Q: How does an antibody grip a site made mostly of loops, where an acidic side chain and backbone groups need hydrogen bonds amid nonpolar prolines and methionines? The target is a MIP18 family-like domain-containing protein from Betaproteobacteria.

Target: MTKEAAAASDRSALDEEQVRDVLRQVIDPEVGRDIVSLGLVYRVEVAPGSLVIEMTMTSPACPMGDMIVDDVHAALARVLPDTIGPDIRLVWEPPWNPSMMDEATKQHFGWTPE

Starting antibody Fv: VH: QVQLQESGPGLVKPSETLSLTCTVSGFSIKVGWWHWVRQAPGKGLEWLGVISSIGYTLYNTPFTSRLTISVDTSKNQFSLKLSSVTAADTAVYYCARQLLGVIDHWGQGTLVTVSS VL: EIVLTQSPDFQSVTPKEKVTITCRASQSVGTFLHWYQQKPDQSPKLLIKHATTLDSGIPSRFSGSGSGTDFTLTINSLEAEDAATYYCQQNGGDQWTFGQGTKLEIK

Predicted structure:
Amino acid sequence: MTKEAAAASDRSALDEEQVRDVLRQVIDPEVGRDIVSLGLVYRVEVAPGSLVIEMTMTSPACPMGDMIVDDVHAALARVLPDTIGPDIRLVWEPPWNPSMMDEATKQHFGWTPE
Amino acid sequence: QVQLQESGPGLVKPSETLSLTCTVSGFSIKVGWWHWVRQAPGKGLEWLGVISSIGYTLYNTPFTSRLTISVDTSKNQFSLKLSSVTAADTAVYYCARQLLGVIDHWGQGTLVTVSS
Amino acid sequence: EIVLTQSPDFQSVTPKEKVTITCRASQSVGTFLHWYQQKPDQSPKLLIKHATTLDSGIPSRFSGSGSGTDFTLTINSLEAEDAATYYCQQNGGDQWTFGQGTKLEIK
């Protein structure tokens, strides 16, 4: 294994948490917070040569859905090899609700679980 | 405290353009979705359209050819233009904020009368 | 287009009674249904968000229930100040739509 081959291989070695960290760069302009903190990323499935992301929006009637998906692609393209085309799926079940936000984001918006 | 205030002419002649501005205070317009909703006298609420904080729009289908919504983040304002108005466009016009998937704040509304 | 149909259109009510208003969607909206109160000569005010969650500061006599296509707003022990028009609104489809409204008046 050459040094060039090892370096290329290192760029492609992401796990689920690293993918979620990349996705924290993607901001939902409705809320001004990242899609991970908002609980919009439902599933990250990493396998050899493949990446599947299931995500949603705060509302199905959102003209920004395509833009946010494009932003996800752009963020991942900076860290994935050209041979991995991530499969980004917008899903609507379960419906998103504010209780899905992380604790810091809930606190920021004053959301009180009851 | 978020406040939304509609402003613009209260009287518009038929065939002209209705133009309103919503001024937002207590919150940055760079976040949220910004709606226009109207209510004809004695009638229900009618959604007109929405603009995202970064300028993407969606319009209610019957209004697609006549309605323009725009945002000016430097003034913390968004606006509505409705062209070719008729008496049927006489209504109270509300601006409103959507946050976390729900419209949670409304302006006080401004009556626009379309009359010669 | 998702049509929201409220029932009744109008109801004359007595204080302290329980009042039920329904909203039926022509297609499933999940829990993307919200309720607004509009008193005479005022702008609408958010009551219930995401079908069941009371907005901050809304009295506990108000409650919301349902999901999918059938939704209910309930006022337990009506007060005189609750005389208003009530609207459901959905954003579970491609656009935002409102129900036609339900007007409550005090007998």

A: It has to satisfy the polar groups while covering the nonpolar ones. The structures and binding effects here, however plausible, are computed rather than measured. HC and LC mark the binder's heavy and light chains, each numbered sequentially.

Q: I'm thinking about tyrosine in place of HC Leu100, in CDR-H3. The leucine touches target Val31, Trp96, Met101 and Phe109, and its backbone hydrogen-bonds to Glu30. Worth it?

A: Probably not; binding is predicted to fall sharply. No reliable pose emerges, so perhaps this nonpolar patch cannot accommodate a larger ring with a hydroxyl.

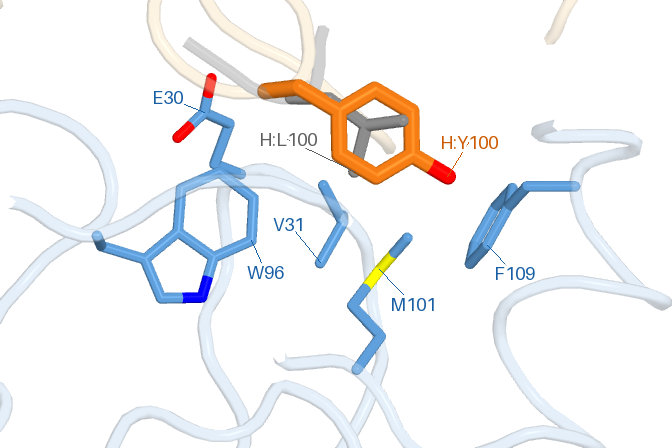
Tyrosine (orange) in place of HC Leu100 (gray), with target Glu30, Val31, Trp96, Met101 and Phe109 in blue. These views use one predicted model apiece and draw its polar contacts as dashes; the description keeps to bonds found in a majority of the models.

Q: What would you expect from arginine in place of LC His50, which lies against target Trp96 and Pro98?

A: Probably stronger binding, making this variant the running best. The arginine, in CDR-L2, meets target Asn97 and Pro98, while contacts elsewhere with target Met101 and Trp111 disappear. That exchange doesn't readily explain the gain.

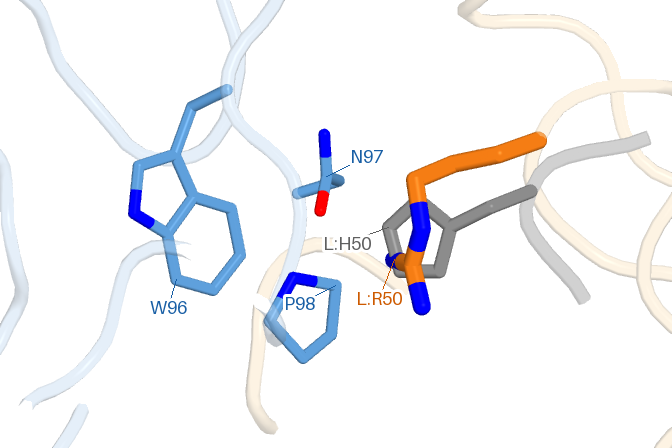
Arginine in place of LC His50, with target Trp96, Asn97 and Pro98.

Q: Does tyrosine in place of LC Phe32 weaken or strengthen the grip? This CDR-L1 ring rests on target Ser59, Pro60 and Pro95.

A: It is predicted to strengthen it, and the mutation is kept. Tyrosine retains those contacts, while LC Thr31 now reaches target Pro95 and LC Asn91 settles against target Ser59. The neighboring loops may sit more snugly.

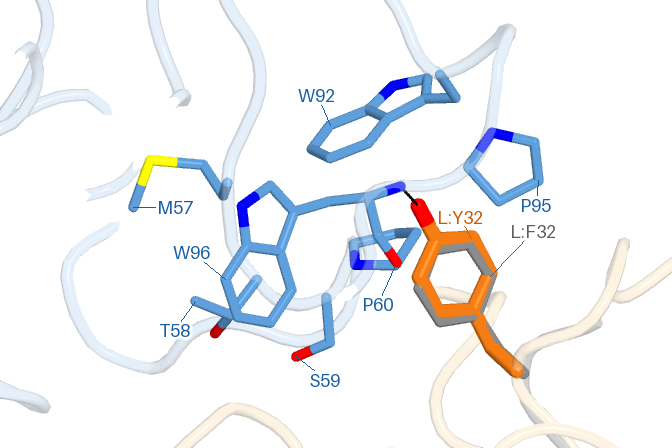
Tyrosine in place of LC Phe32, with target residues including Ser59, Pro60 and Pro95.

Q: Is asparagine in place of HC Gly101 worthwhile? The glycine's backbone hydrogen-bonds to target Glu30.

A: Probably not; a large loss of binding is predicted. The complex cannot be modelled with confidence. This part of CDR-H3 may need glycine's small size or backbone freedom to approach the carboxylate.

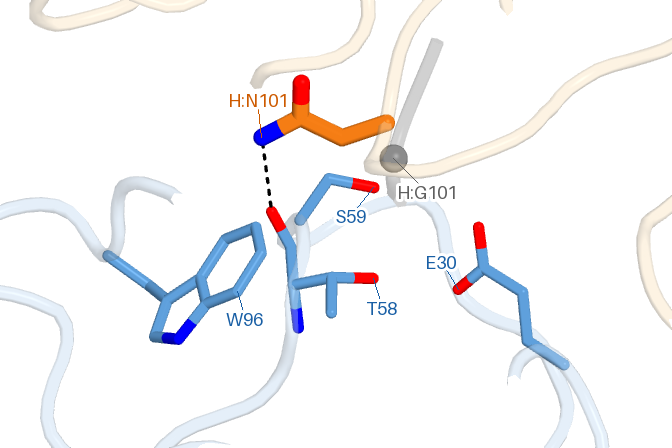
Asparagine in place of HC Gly101, with target Glu30, Thr58, Ser59 and Trp96.

Q: What should isoleucine in place of LC Gly93 do? This CDR-L3 glycine shares a backbone hydrogen bond with target Ala61.

A: Probably weaken binding. Isoleucine makes no lasting target contact, although LC Trp96 picks up a bond to that alanine's backbone. A branched side chain may disturb the loop's shape.

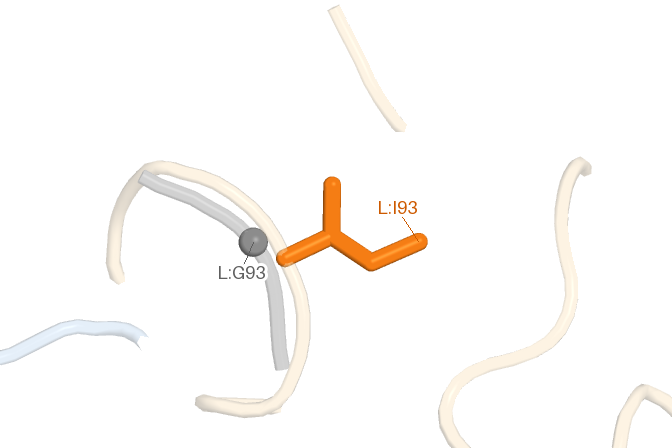
Isoleucine in place of LC Gly93, with no target residue near enough to draw.

Q: Would phenylalanine in place of HC Trp33 loosen or tighten the hold? In the running best, this CDR-H1 tryptophan touches target Glu30, Cys62, Pro63 and Met64.

A: Tighten it, by prediction, so this becomes the running best. Phenylalanine keeps those partners and adds target Pro29, and LC Trp96 gains a hydrogen bond to the backbone of target Ala61. The smaller ring plausibly fits better between the two target loops.

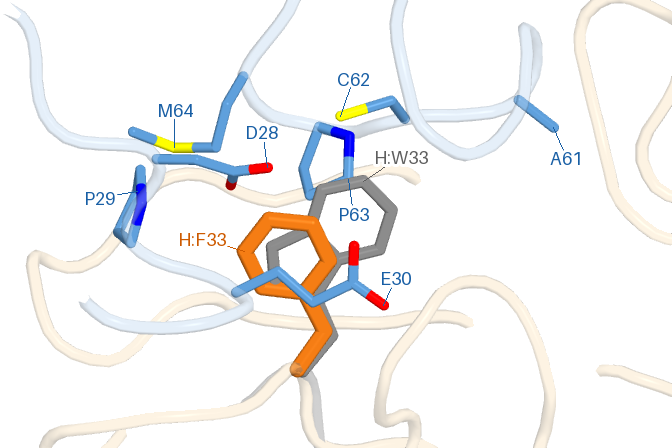
Phenylalanine in place of HC Trp33, with target residues including Pro29, Glu30, Cys62, Pro63 and Met64.

Q: How about tryptophan in place of LC Asn91, in CDR-L3? The asparagine touches and hydrogen-bonds to target Ser59, and pairs backbone to backbone with Ala61. Worth making?

A: Probably not; computed binding drops steeply. Tryptophan leans on target Pro60 instead, and those hydrogen bonds vanish, as does the one from LC Trp96. Its bulk likely disrupts a closely fitted polar network.

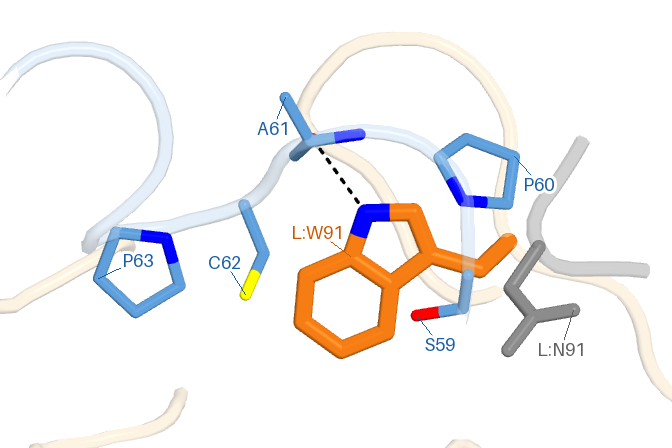
Tryptophan in place of LC Asn91, with target Ser59 through Pro63.

Q: What, if anything, would methionine in place of HC Leu58 do? The leucine, in CDR-H2, currently contacts target Ala61 and Pro63.

A: Probably nothing to binding, so leucine stays. Methionine keeps both contacts and adds target Cys62, but either nonpolar side chain seems to cover this spot adequately.

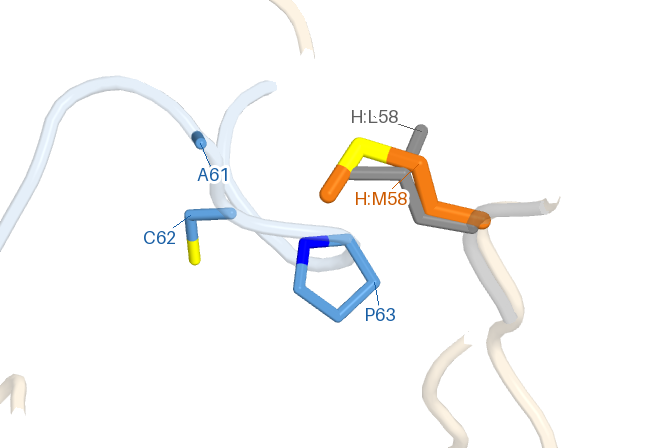
Methionine in place of HC Leu58, with target Ala61, Cys62 and Pro63.

Q: Does valine in place of LC Arg50, which meets target Asn97 and Pro98, weaken or strengthen the grip?

A: Neither; the predicted grip is essentially unchanged, and arginine stays. Valine touches only target Asn97. HC Leu100 regains target Met101 while LC Thr31 loses target Pro95, changes that may offset each other.

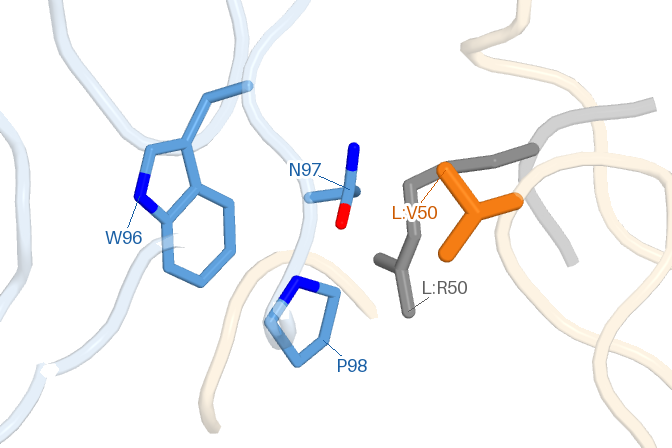
Valine in place of LC Arg50, with target Trp96, Asn97 and Pro98.

Q: I'm considering lysine in place of HC Gln98, a CDR-H3 residue that touches and hydrogen-bonds to target Glu30. Worth it?

A: Probably not; binding is predicted to be far weaker, and no dependable pose is found. Lysine can pair with glutamate, but this site may require the amide's length and geometry, and burying a poorly placed charge is costly.

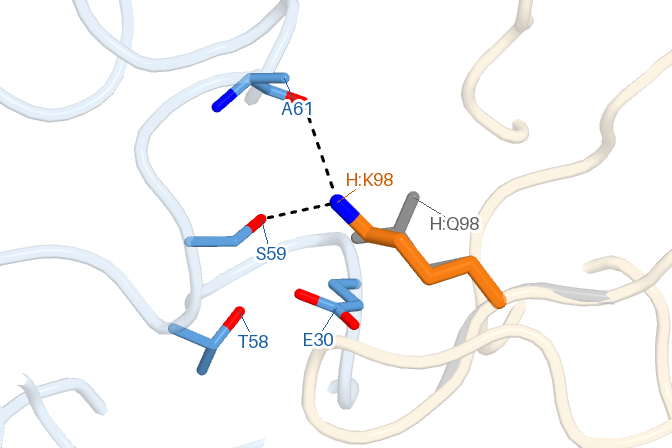
Lysine in place of HC Gln98, with target Glu30, Thr58, Ser59 and Ala61.

Q: What do you expect of tyrosine in place of HC Ser52? This CDR-H2 serine only grazes target Met64.

A: Probably much weaker binding. Tyrosine reaches target Pro29 and Met64, but HC Ile54, HC Leu58 and HC Leu99 lose target Met64, Pro63 and Phe109, respectively. The ring appears to wedge the surfaces apart.

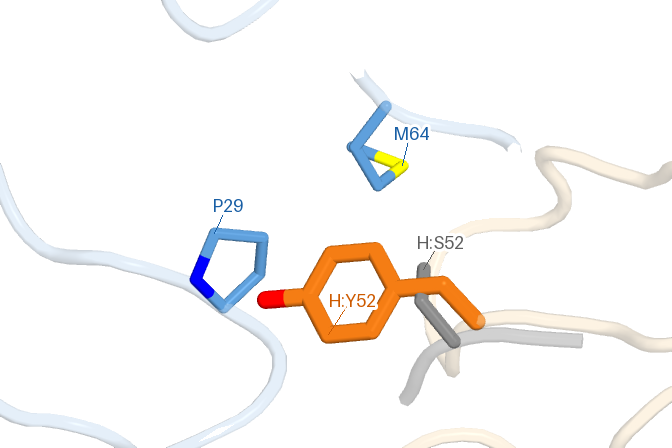
Tyrosine in place of HC Ser52, with target Pro29 and Met64.

Q: Is the grip weaker or stronger with tyrosine in place of LC Trp96? That CDR-L3 tryptophan hydrogen-bonds to the backbone of target Ala61.

A: Stronger, as modelled, and the mutation joins the running best. Tyrosine preserves the bond and also presses against the alanine, suggesting that the slimmer ring combines bonding and packing more easily.

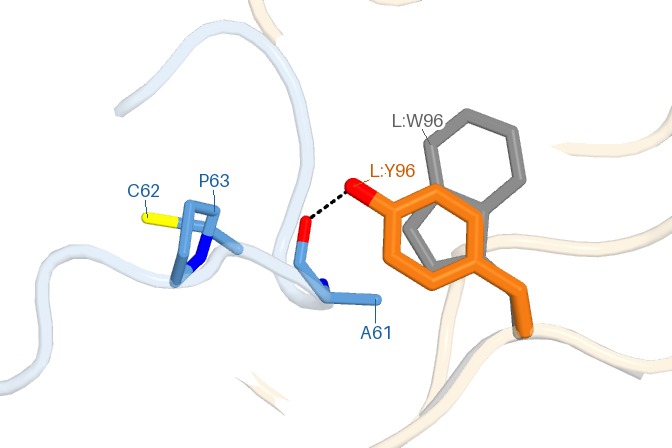
Tyrosine in place of LC Trp96, with target Ala61, Cys62 and Pro63.

Q: Is it worth going back to histidine in place of LC Arg50, which still touches target Asn97 and Pro98?

A: Not for binding; no change is expected, so arginine remains. Histidine meets target Trp96 and Pro98, and LC Lys49 and LC Thr53 recover target Trp111. Arginine's earlier advantage may depend on the rest of the interface, which has since changed.

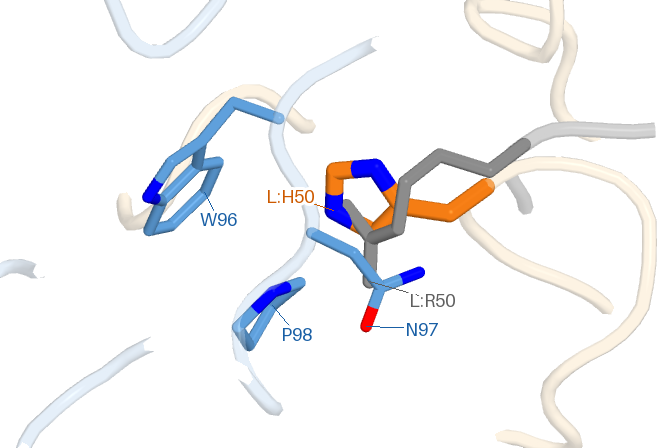
Histidine in place of LC Arg50, with target Trp96, Asn97 and Pro98.

Q: How would tyrosine in place of LC Gln95 affect binding? The glutamine, in CDR-L3, just brushes target Ala61.

A: Probably not at all, and glutamine stays. Tyrosine's contact is equally marginal, so this side chain likely contributes little.

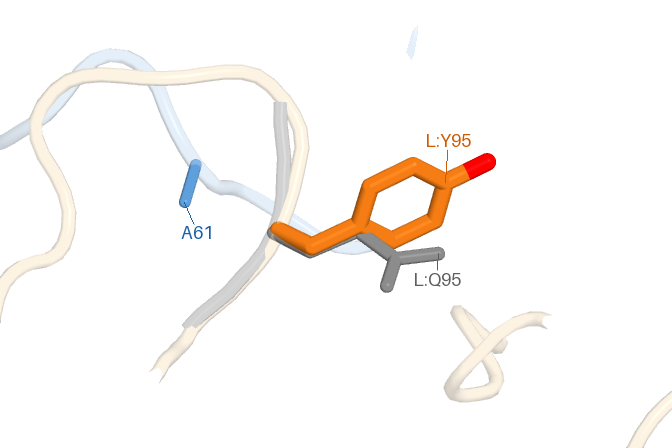
Tyrosine in place of LC Gln95, with target Ala61.

Q: Does glutamate in place of LC Arg50, beside target Asn97 and Pro98, weaken or strengthen the hold?

A: It is predicted to weaken it, so the running best stands. Glutamate touches only target Asn97, but so does valine, without penalty. Charge is the likelier cause, since the target is acidic overall and may repel another carboxylate.

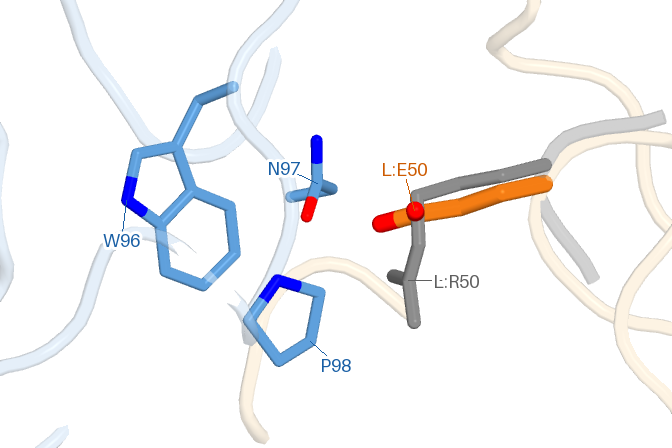
Glutamate in place of LC Arg50, with target Trp96, Asn97 and Pro98.

Q: Which variant ranks highest overall?

A: The one with phenylalanine in place of HC Trp33, arginine in place of LC His50, and tyrosine in place of both LC Phe32 and LC Trp96. Its predicted binding is far better than the starting design's.

Its sequence: VH: QVQLQESGPGLVKPSETLSLTCTVSGFSIKVGFWHWVRQAPGKGLEWLGVISSIGYTLYNTPFTSRLTISVDTSKNQFSLKLSSVTAADTAVYYCARQLLGVIDHWGQGTLVTVSS VL: EIVLTQSPDFQSVTPKEKVTITCRASQSVGTYLHWYQQKPDQSPKLLIKRATTLDSGIPSRFSGSGSGTDFTLTINSLEAEDAATYYCQQNGGDQYTFGQGTKLEIK

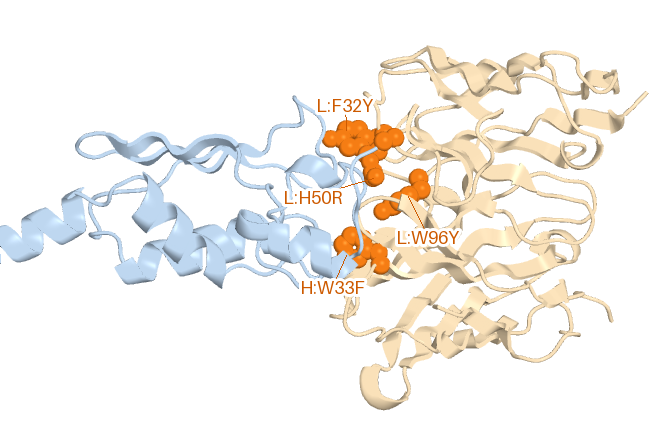
The whole final complex, with the target pale blue, the binder pale orange and the side chains that differ from the start as orange spheres.

Q: So what does this target want from a binder?

A: The predictions favor two polar anchors. Target Glu30 takes hydrogen bonds from the amide of HC Gln98 and the backbones of HC Leu100 and HC Gly101. The target loop carrying Ser59 and Ala61 bonds with LC Asn91, LC Gly93 and LC Tyr96.

Around these, they favor well-fitted packing: phenylalanine at HC 33, leucine at HC 100, and tyrosine at LC 32 and LC 96. There is latitude at HC 58 and LC 95, and in the later variants LC 50 accepts arginine, histidine or valine.

They disfavor glutamate at LC 50, lysine at HC 98, larger residues at those two glycines, and bulky rings at HC 52, HC 100 or LC 91. A new contact seems a poor trade when it displaces the neighbors' packing or hydrogen bonds.